# A nanobody against a bacterial cupin domain

A phenylalanine sat in the middle of our site, on a strand of a bacterial cupin type-2 domain-containing protein, with acidic residues just before it in the chain. Our binder was a nanobody. Every structure and binding outcome here came from computational prediction, and none from an experiment.

The target: MKTATEVVKLDHVISDLLPSCQTGSVEVQRDIPHHEHEPHTHPCDELLHVIRGSITFYIDGEPFTCFKGDRLSLKRNTPHSSKAGPNGCTYVIAVLKS

The starting nanobody: QVQLVESGGGLVQAGGSLRLACIASGRTFSTYSMAWFRQAPGKEREFVAAINRSGSVTYYGESVKGRFTISRDNAKNTVYLQMNRLKPEDTAVYFCAARLGRGYSANRPEGYEFWGQGTQVTVSS

Co-folded model of the target and the binder:
Amino acid sequence: MKTATEVVKLDHVISDLLPSCQTGSVEVQRDIPHHEHEPHTHPCDELLHVIRGSITFYIDGEPFTCFKGDRLSLKRNTPHSSKAGPNGCTYVIAVLKS
Amino acid sequence: QVQLVESGGGLVQAGGSLRLACIASGRTFSTYSMAWFRQAPGKEREFVAAINRSGSVTYYGESVKGRFTISRDNAKNTVYLQMNRLKPEDTAVYFCAARLGRGYSANRPEGYEFWGQGTQVTVSS
């Protein structure tokens, strides 16, 4: 049985998340099922886009559960933690450097 | 305990823009996380966007990402939804909702204690 996996066009995702007039970087993160990231901050604004699976971000104890196609913006210096869902999560992080 | 009133809905051509506002009355608007949900006839209520109490986090559903922007002005007790590049499938009643942020994800309507009456948005082709 062949599975048709939708291939995410990298250039489309990058252009959509990191406009041409914006200096920054893009990284791809994969978390295995239930993987947790401890509380931390980032010095730059970030835009997160979920490609596969799910992940819950916790900001001030408030959960934001993101599924495939969802986007979450985090202002710089916002403390947060996260937990990947039962099927893990693959997501793109655009770091917006000013 | 908080009352929410939406405004800014209406009829707009596809490709157009609208800005919804939700004005809160009552106490402590700045302690609530806010969201917009929408419901088209015959469909379940769909999550649109959420913003935490400080505005440091915004979160968008797949169907509206890149087109809609949620924001808030705590001095005016108001949350906004800027809707750009509107499509006929964006036609729905849009509801503002407020929560104190606990046991449910921001995209789950079950986590929201207070709801507005809704404002109709109709996008014609």

We numbered each chain sequentially, without an antibody numbering scheme. That phenylalanine was the target's F64. The binder's CDR2 and adjoining framework ran alongside the target's R71 to K75, backbone to backbone, while CDR3 met its E62 to T65. Each step changed the best design so far, which we called the reference.

## V57I and Y59S

Probably, V57I with Y59S left the binder holding the target far less tightly. In CDR2, V57 had rested against the target's I59, F64, L72 and L74. Y59 had covered its F64, C66 and D70, with hydrogen bonds to D70 and the T65 backbone. The variant could not be placed reliably. Losing the ring was a plausible cause, but the extra bulk at 57 could also have mattered.

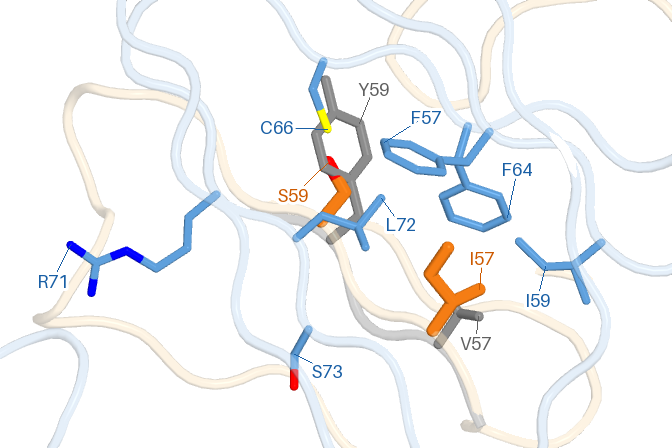
V57I and Y59S near the target's I59, F64, C66 and L72, with old side chains gray, new ones orange and target residues blue. Only one of the repeated predictions is pictured each time, with dashes for its possible hydrogen bonds; the description keeps to bonds found in a majority of the models.

## T58G

Between the reference and the T58G variant, the better predicted binder was the variant. This CDR2 residue had paired with the target's S73 through the backbone. Glycine kept that pairing and added a backbone hydrogen bond to S73. Elsewhere, the binder's Y60 settled against the target's R71, and its R102 against D60. Removing a branched side chain may have let the strands fit more closely. T58G was carried forward.

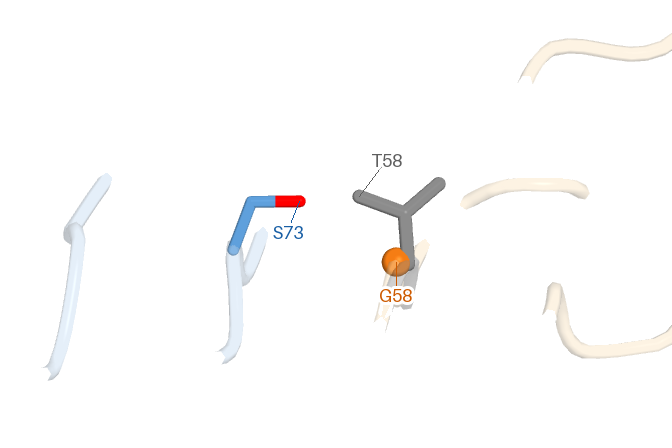
T58G beside the target's S73.

## A106E

With A106E in CDR3, predicted affinity fell sharply. The alanine had lain against the target's F64, its backbone hydrogen-bonded to that of P63. With glutamate, no trustworthy complex emerged. A long, charged side chain presumably suited this close, nonpolar spot poorly.

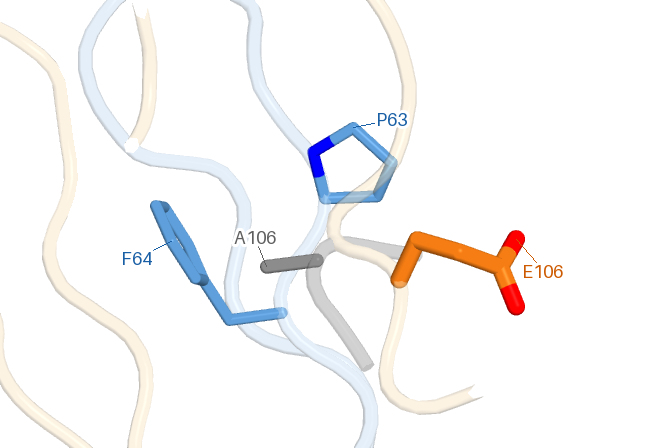
A106E beside the target's P63 and F64.

## G55A and Y104L

G55A together with Y104L likely tightened binding. Position 55, in CDR2, only grazed the target's K75 before and after, and position 104, in CDR3, did the same with P63. The contacts did not explain the gain, and neither change could be credited alone. Both entered the reference.

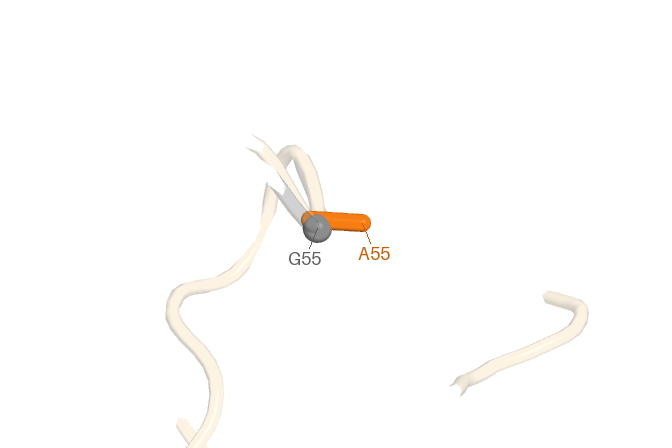
G55A, with no target residue close enough to be drawn.

## N52F and Y59S

Set against a variant with N52F and Y59S, the reference was predicted to bind far better. N52, in CDR2, had only brushed the target's I59, E62 and F64, whereas Y59 had lain across F64, C66 and D70. The variant found no dependable binding position. Suspicion again fell on the missing ring at 59, although a large ring at 52 might have crowded the interface.

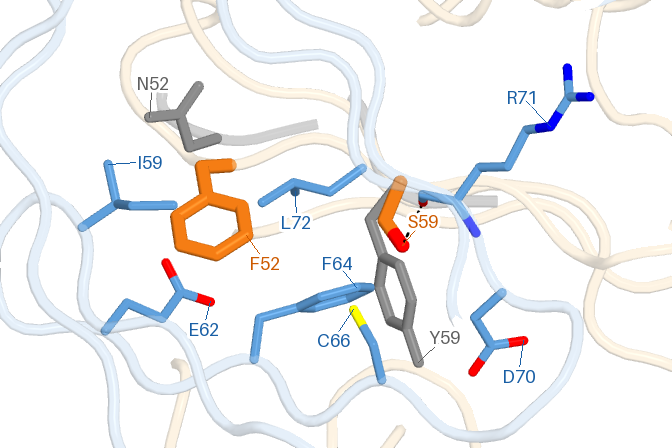
N52F and Y59S near the target's I59, E62, F64, C66 and D70.

## G58R and S105E

When we introduced G58R and S105E, computed affinity dropped steeply. Arginine kept the backbone pairing with the target's S73 but lost glycine's additional bond. In CDR3, S105 had hydrogen-bonded to the backbone of the target's T65; glutamate still bonded to T65, but no longer to its backbone. The binder's A106 also lost its bond to P63. Either change could have been responsible.

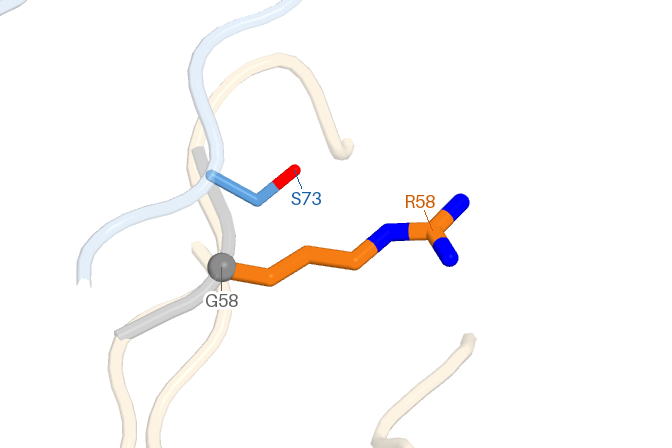
G58R beside the target's S73.

## Y59F

In all likelihood, Y59F made the binder grip more tightly. Without the hydroxyl, the hydrogen bonds to the target's D70 and T65 backbone disappeared, but the ring stayed against F64, C66 and D70. The binder's N107 regained a bond to the T65 backbone that it had made at the start. A partly buried hydroxyl must give up its water, and this one perhaps did not repay that cost. Y59F joined the reference.

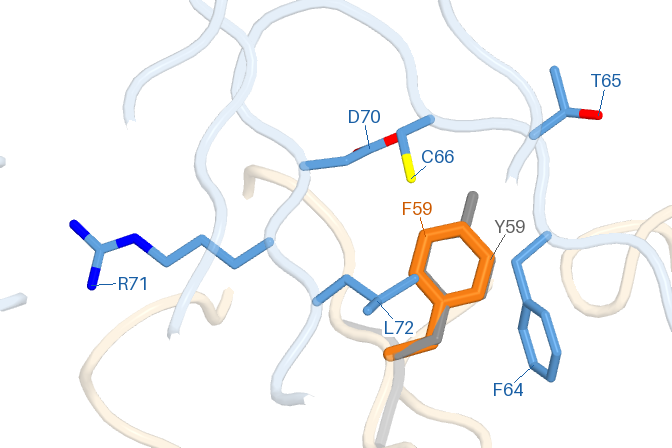
Y59F among the target's F64, T65, C66 and D70.

## F59V

Of the reference and the F59V variant, the reference was the stronger predicted binder. Valine touched the target's F64 and L72 but no longer reached C66 or D70. Some contacts formed elsewhere, while the binder's R102 lost its bonds to the target's D60. Being hydrophobic was apparently not enough at 59, where the reach of a ring seemed to count.

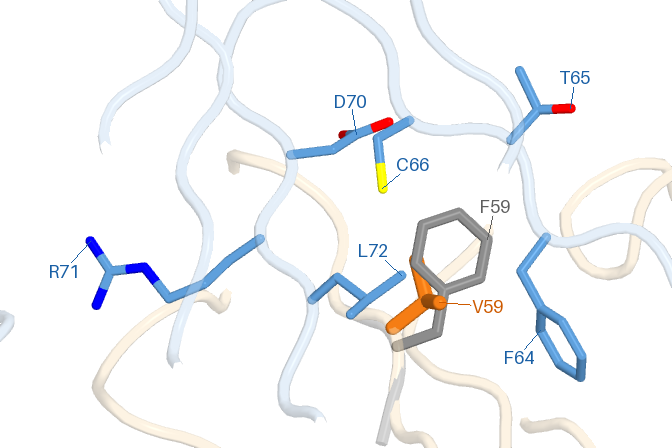
F59V near the target's F64, C66, D70 and L72.

## S105Y

S105Y sent modelled affinity down a long way. Tyrosine leaned on the target's T65 and F67 but gave up serine's hydrogen bond to the T65 backbone. Farther off, the binder's framework E62 lost its bond to the target's D70. The added surface apparently could not replace a short, well-placed polar contact.

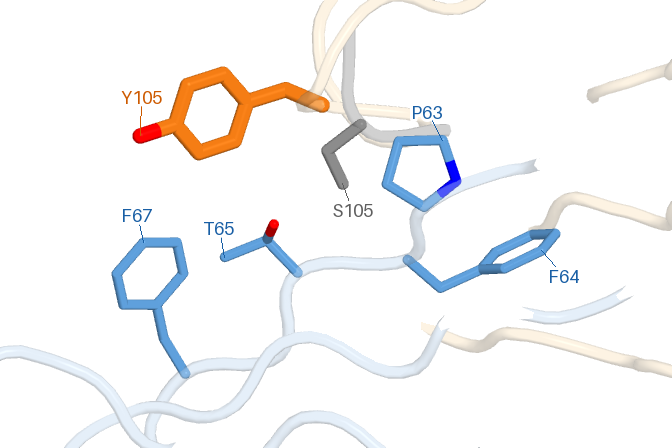
S105Y near the target's T65 and F67.

## S105L

S105L probably left binding much weaker. Leucine, which has no hydroxyl to offer the target's T65, made no lasting contact at all. Its neighbour A106 lost the backbone bond to the target's P63, and R102 lost its salt bridge to D60, suggesting that this stretch of CDR3 had shifted.

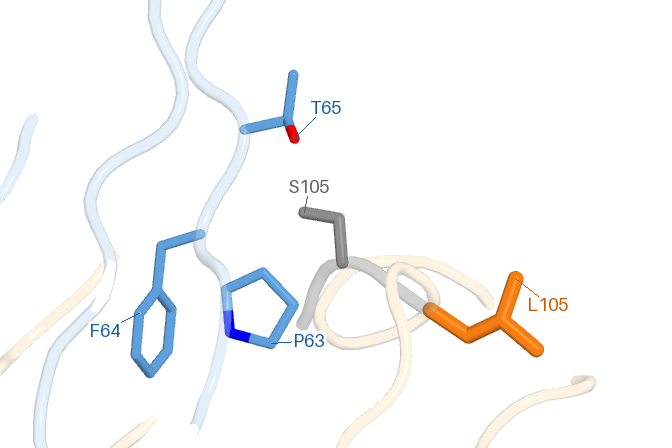
S105L near the target's P63, F64 and T65.

## S56D

Comparing S56D with the reference, the prediction favored neither. In CDR2, aspartate kept serine's backbone pairing with the target's K75 and its contact with T78. The new charge formed no salt bridge with the lysine, and a backbone bond can be indifferent to the side chain. We kept serine.

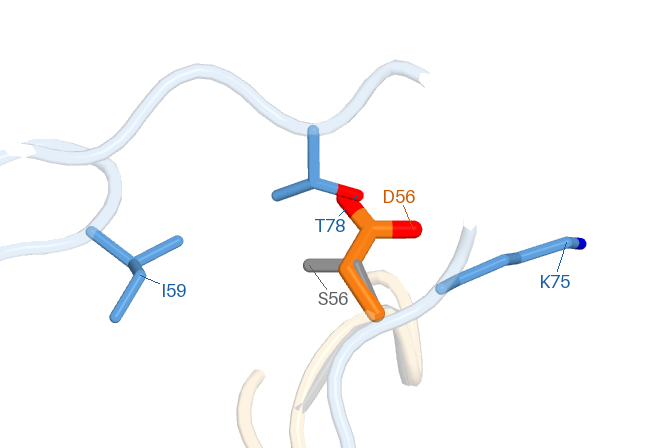
S56D near the target's K75 and T78.

## N107F

Under N107F, in CDR3, expected affinity fell heavily. The ring lay against the target's T65 and C66, but asparagine's hydrogen bond to the T65 backbone was gone. CDR2 was disturbed too: V57 left the target's F64, and G58 lost its additional bond to S73. The exposed backbone here seemed to need a polar partner.

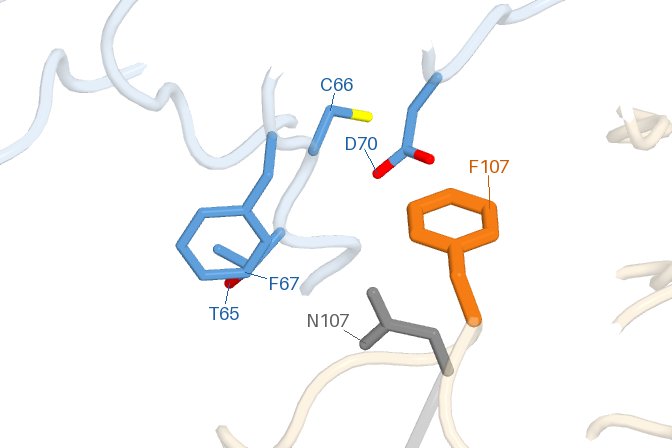
N107F near the target's T65, C66 and F67.

## S105V

Most likely, S105V loosened binding greatly. Valine is much nearer to serine in size, yet it kept no stable contact with the target's T65 or anything else. A106 again lost its bond to the target's P63, and R102 its bonds to D60. That pointed to the hydroxyl, and perhaps the unbranched shape, as serine's contribution.

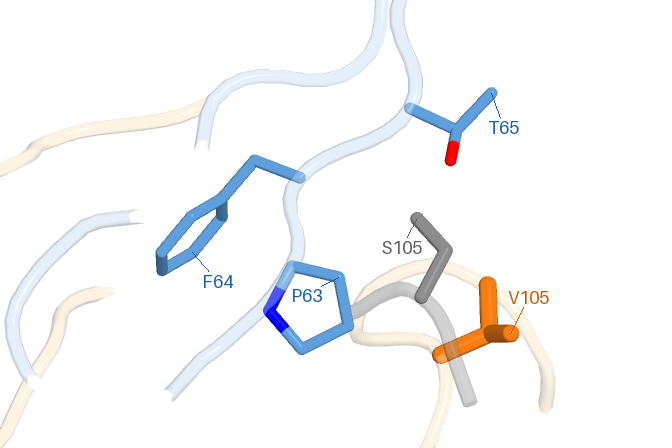
S105V near the target's P63, F64 and T65.

## R99K

Between R99K and the reference, there was no clear predicted winner. In CDR3, lysine preserved the salt bridge with the target's E62, though it lost arginine's close packing there, and the binder's R102 let go of D60. Either positive side chain appeared to serve, and arginine stayed.

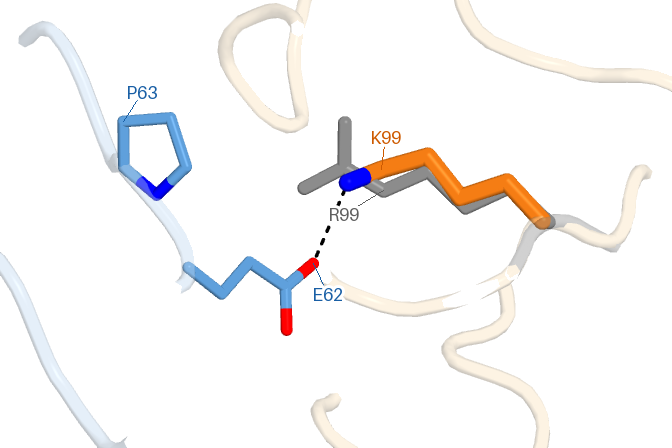
R99K near the target's E62 and P63.

## S33R and V57F

With S33R and V57F combined, predicted affinity plunged. S33, in CDR1, had hydrogen-bonded to the target's E62, and V57 had nestled among its I59, F64 and L72. The variant gave no credible arrangement on the target. Both changes added bulk, so this step alone could not separate them.

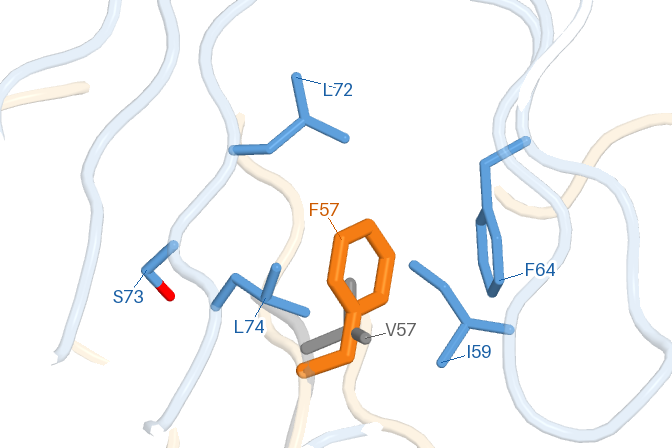
V57F among the target's I59, F64, L72 and L74.

## S33R

By itself, S33R probably left binding about as tight as before. Arginine replaced serine's hydrogen bond with salt bridges to the target's D60 and E62, for no net gain, perhaps because exposed charges are already well served by water. We kept serine. The result also implicated V57F in the previous step, its ring likely too large for valine's place.

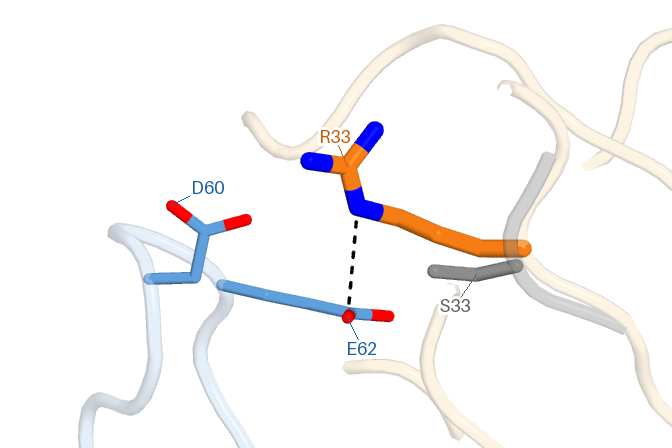
S33R near the target's D60 and E62.

## R102K

Of the R102K variant and the reference, neither was predicted to bind better. Like arginine, this CDR3 lysine formed a salt bridge with the target's D60 and a hydrogen bond to its backbone, while its packing moved from D60 and G61 to G61 and E62. The two seemed interchangeable, and we retained arginine.

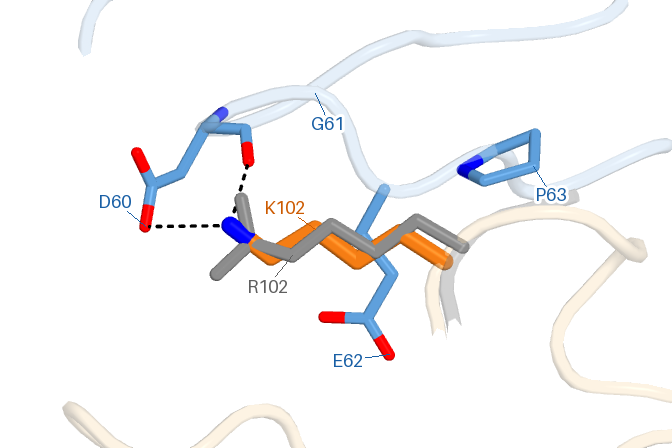
R102K near the target's D60, G61 and E62.

## R53F

After R53F, in CDR2, computed affinity held steady. The ring rested against the target's D60 where arginine had made a salt bridge, and the binder's R102 lost its own bridge to D60. Those charge pairs apparently contributed little, or the new packing offset their loss. The reference stood.

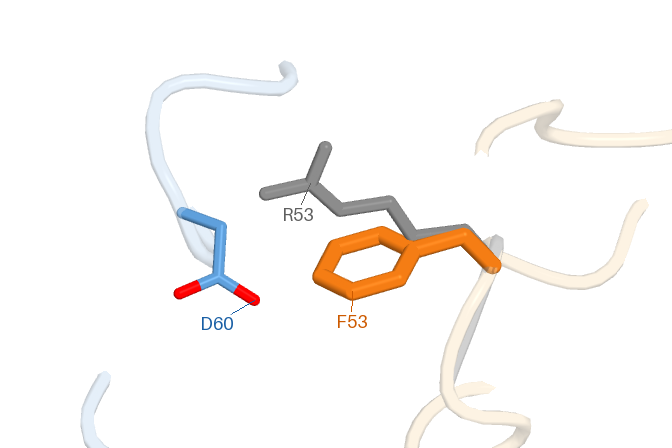
R53F beside the target's D60.

## S105R

S105R, by prediction, left the binder holding on far more weakly. Arginine reached the target's T65 and F67, as tyrosine had, but did not reproduce serine's bond to the T65 backbone. The binder's E62 lost its bond to the target's D70, and R102 its bonds to D60. A long hydrogen-bond donor was seemingly no substitute for a short one.

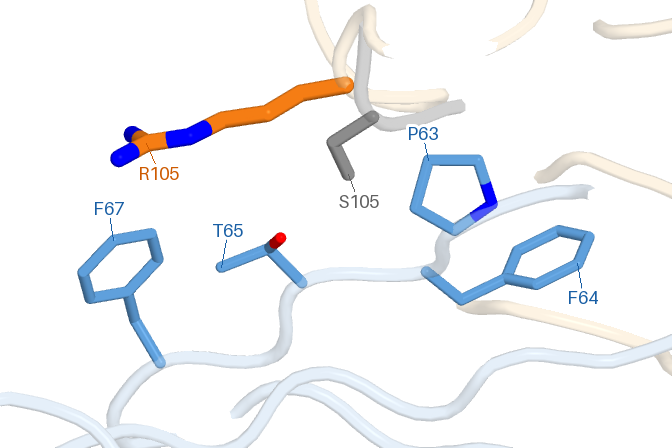
S105R near the target's T65 and F67.

## What the predictions favored

The best design carried G55A, T58G, Y59F and Y104L. It was predicted to bind far better than the starting nanobody, with a confidently modelled interface.

Its sequence: QVQLVESGGGLVQAGGSLRLACIASGRTFSTYSMAWFRQAPGKEREFVAAINRSASVGFYGESVKGRFTISRDNAKNTVYLQMNRLKPEDTAVYFCAARLGRGLSANRPEGYEFWGQGTQVTVSS

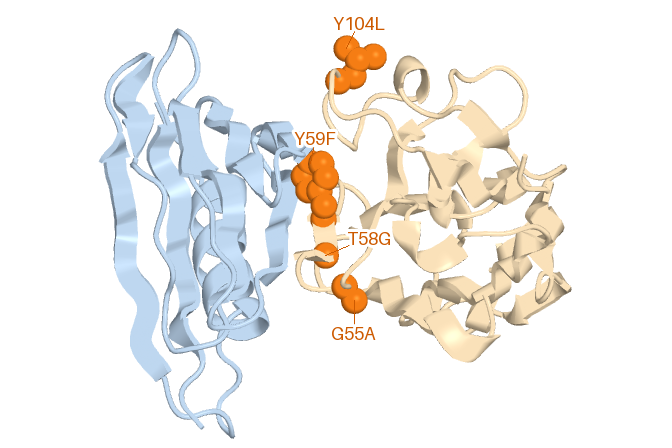
The whole final complex, with the target pale blue, the binder pale orange and side chains that differ from the start as orange spheres.

The predictions favored a closely fitted nonpolar cover for the target's F64: valine at binder position 57, phenylalanine at 59 and alanine at 106. Beside it, they favored backbone pairing of binder positions 56, 58 and 60 with the target's K75, S73 and R71, with glycine at 58. Alanine at 55 and leucine at 104 helped as a pair, for reasons that remained unclear.

At the target's T65 backbone, they favored small polar partners, serine at binder position 105 and asparagine at 107. The acidic edge at the target's D60 and E62 was more forgiving, accepting arginine at binder position 33, lysine at 99 or 102, and phenylalanine at 53, without rewarding any of them. The changes to avoid, on these predictions, were removing the ring at 59, putting glutamate at 106, trading the hydrogen bonds at 105 or 107 for bulk or hydrophobicity, and probably enlarging 57.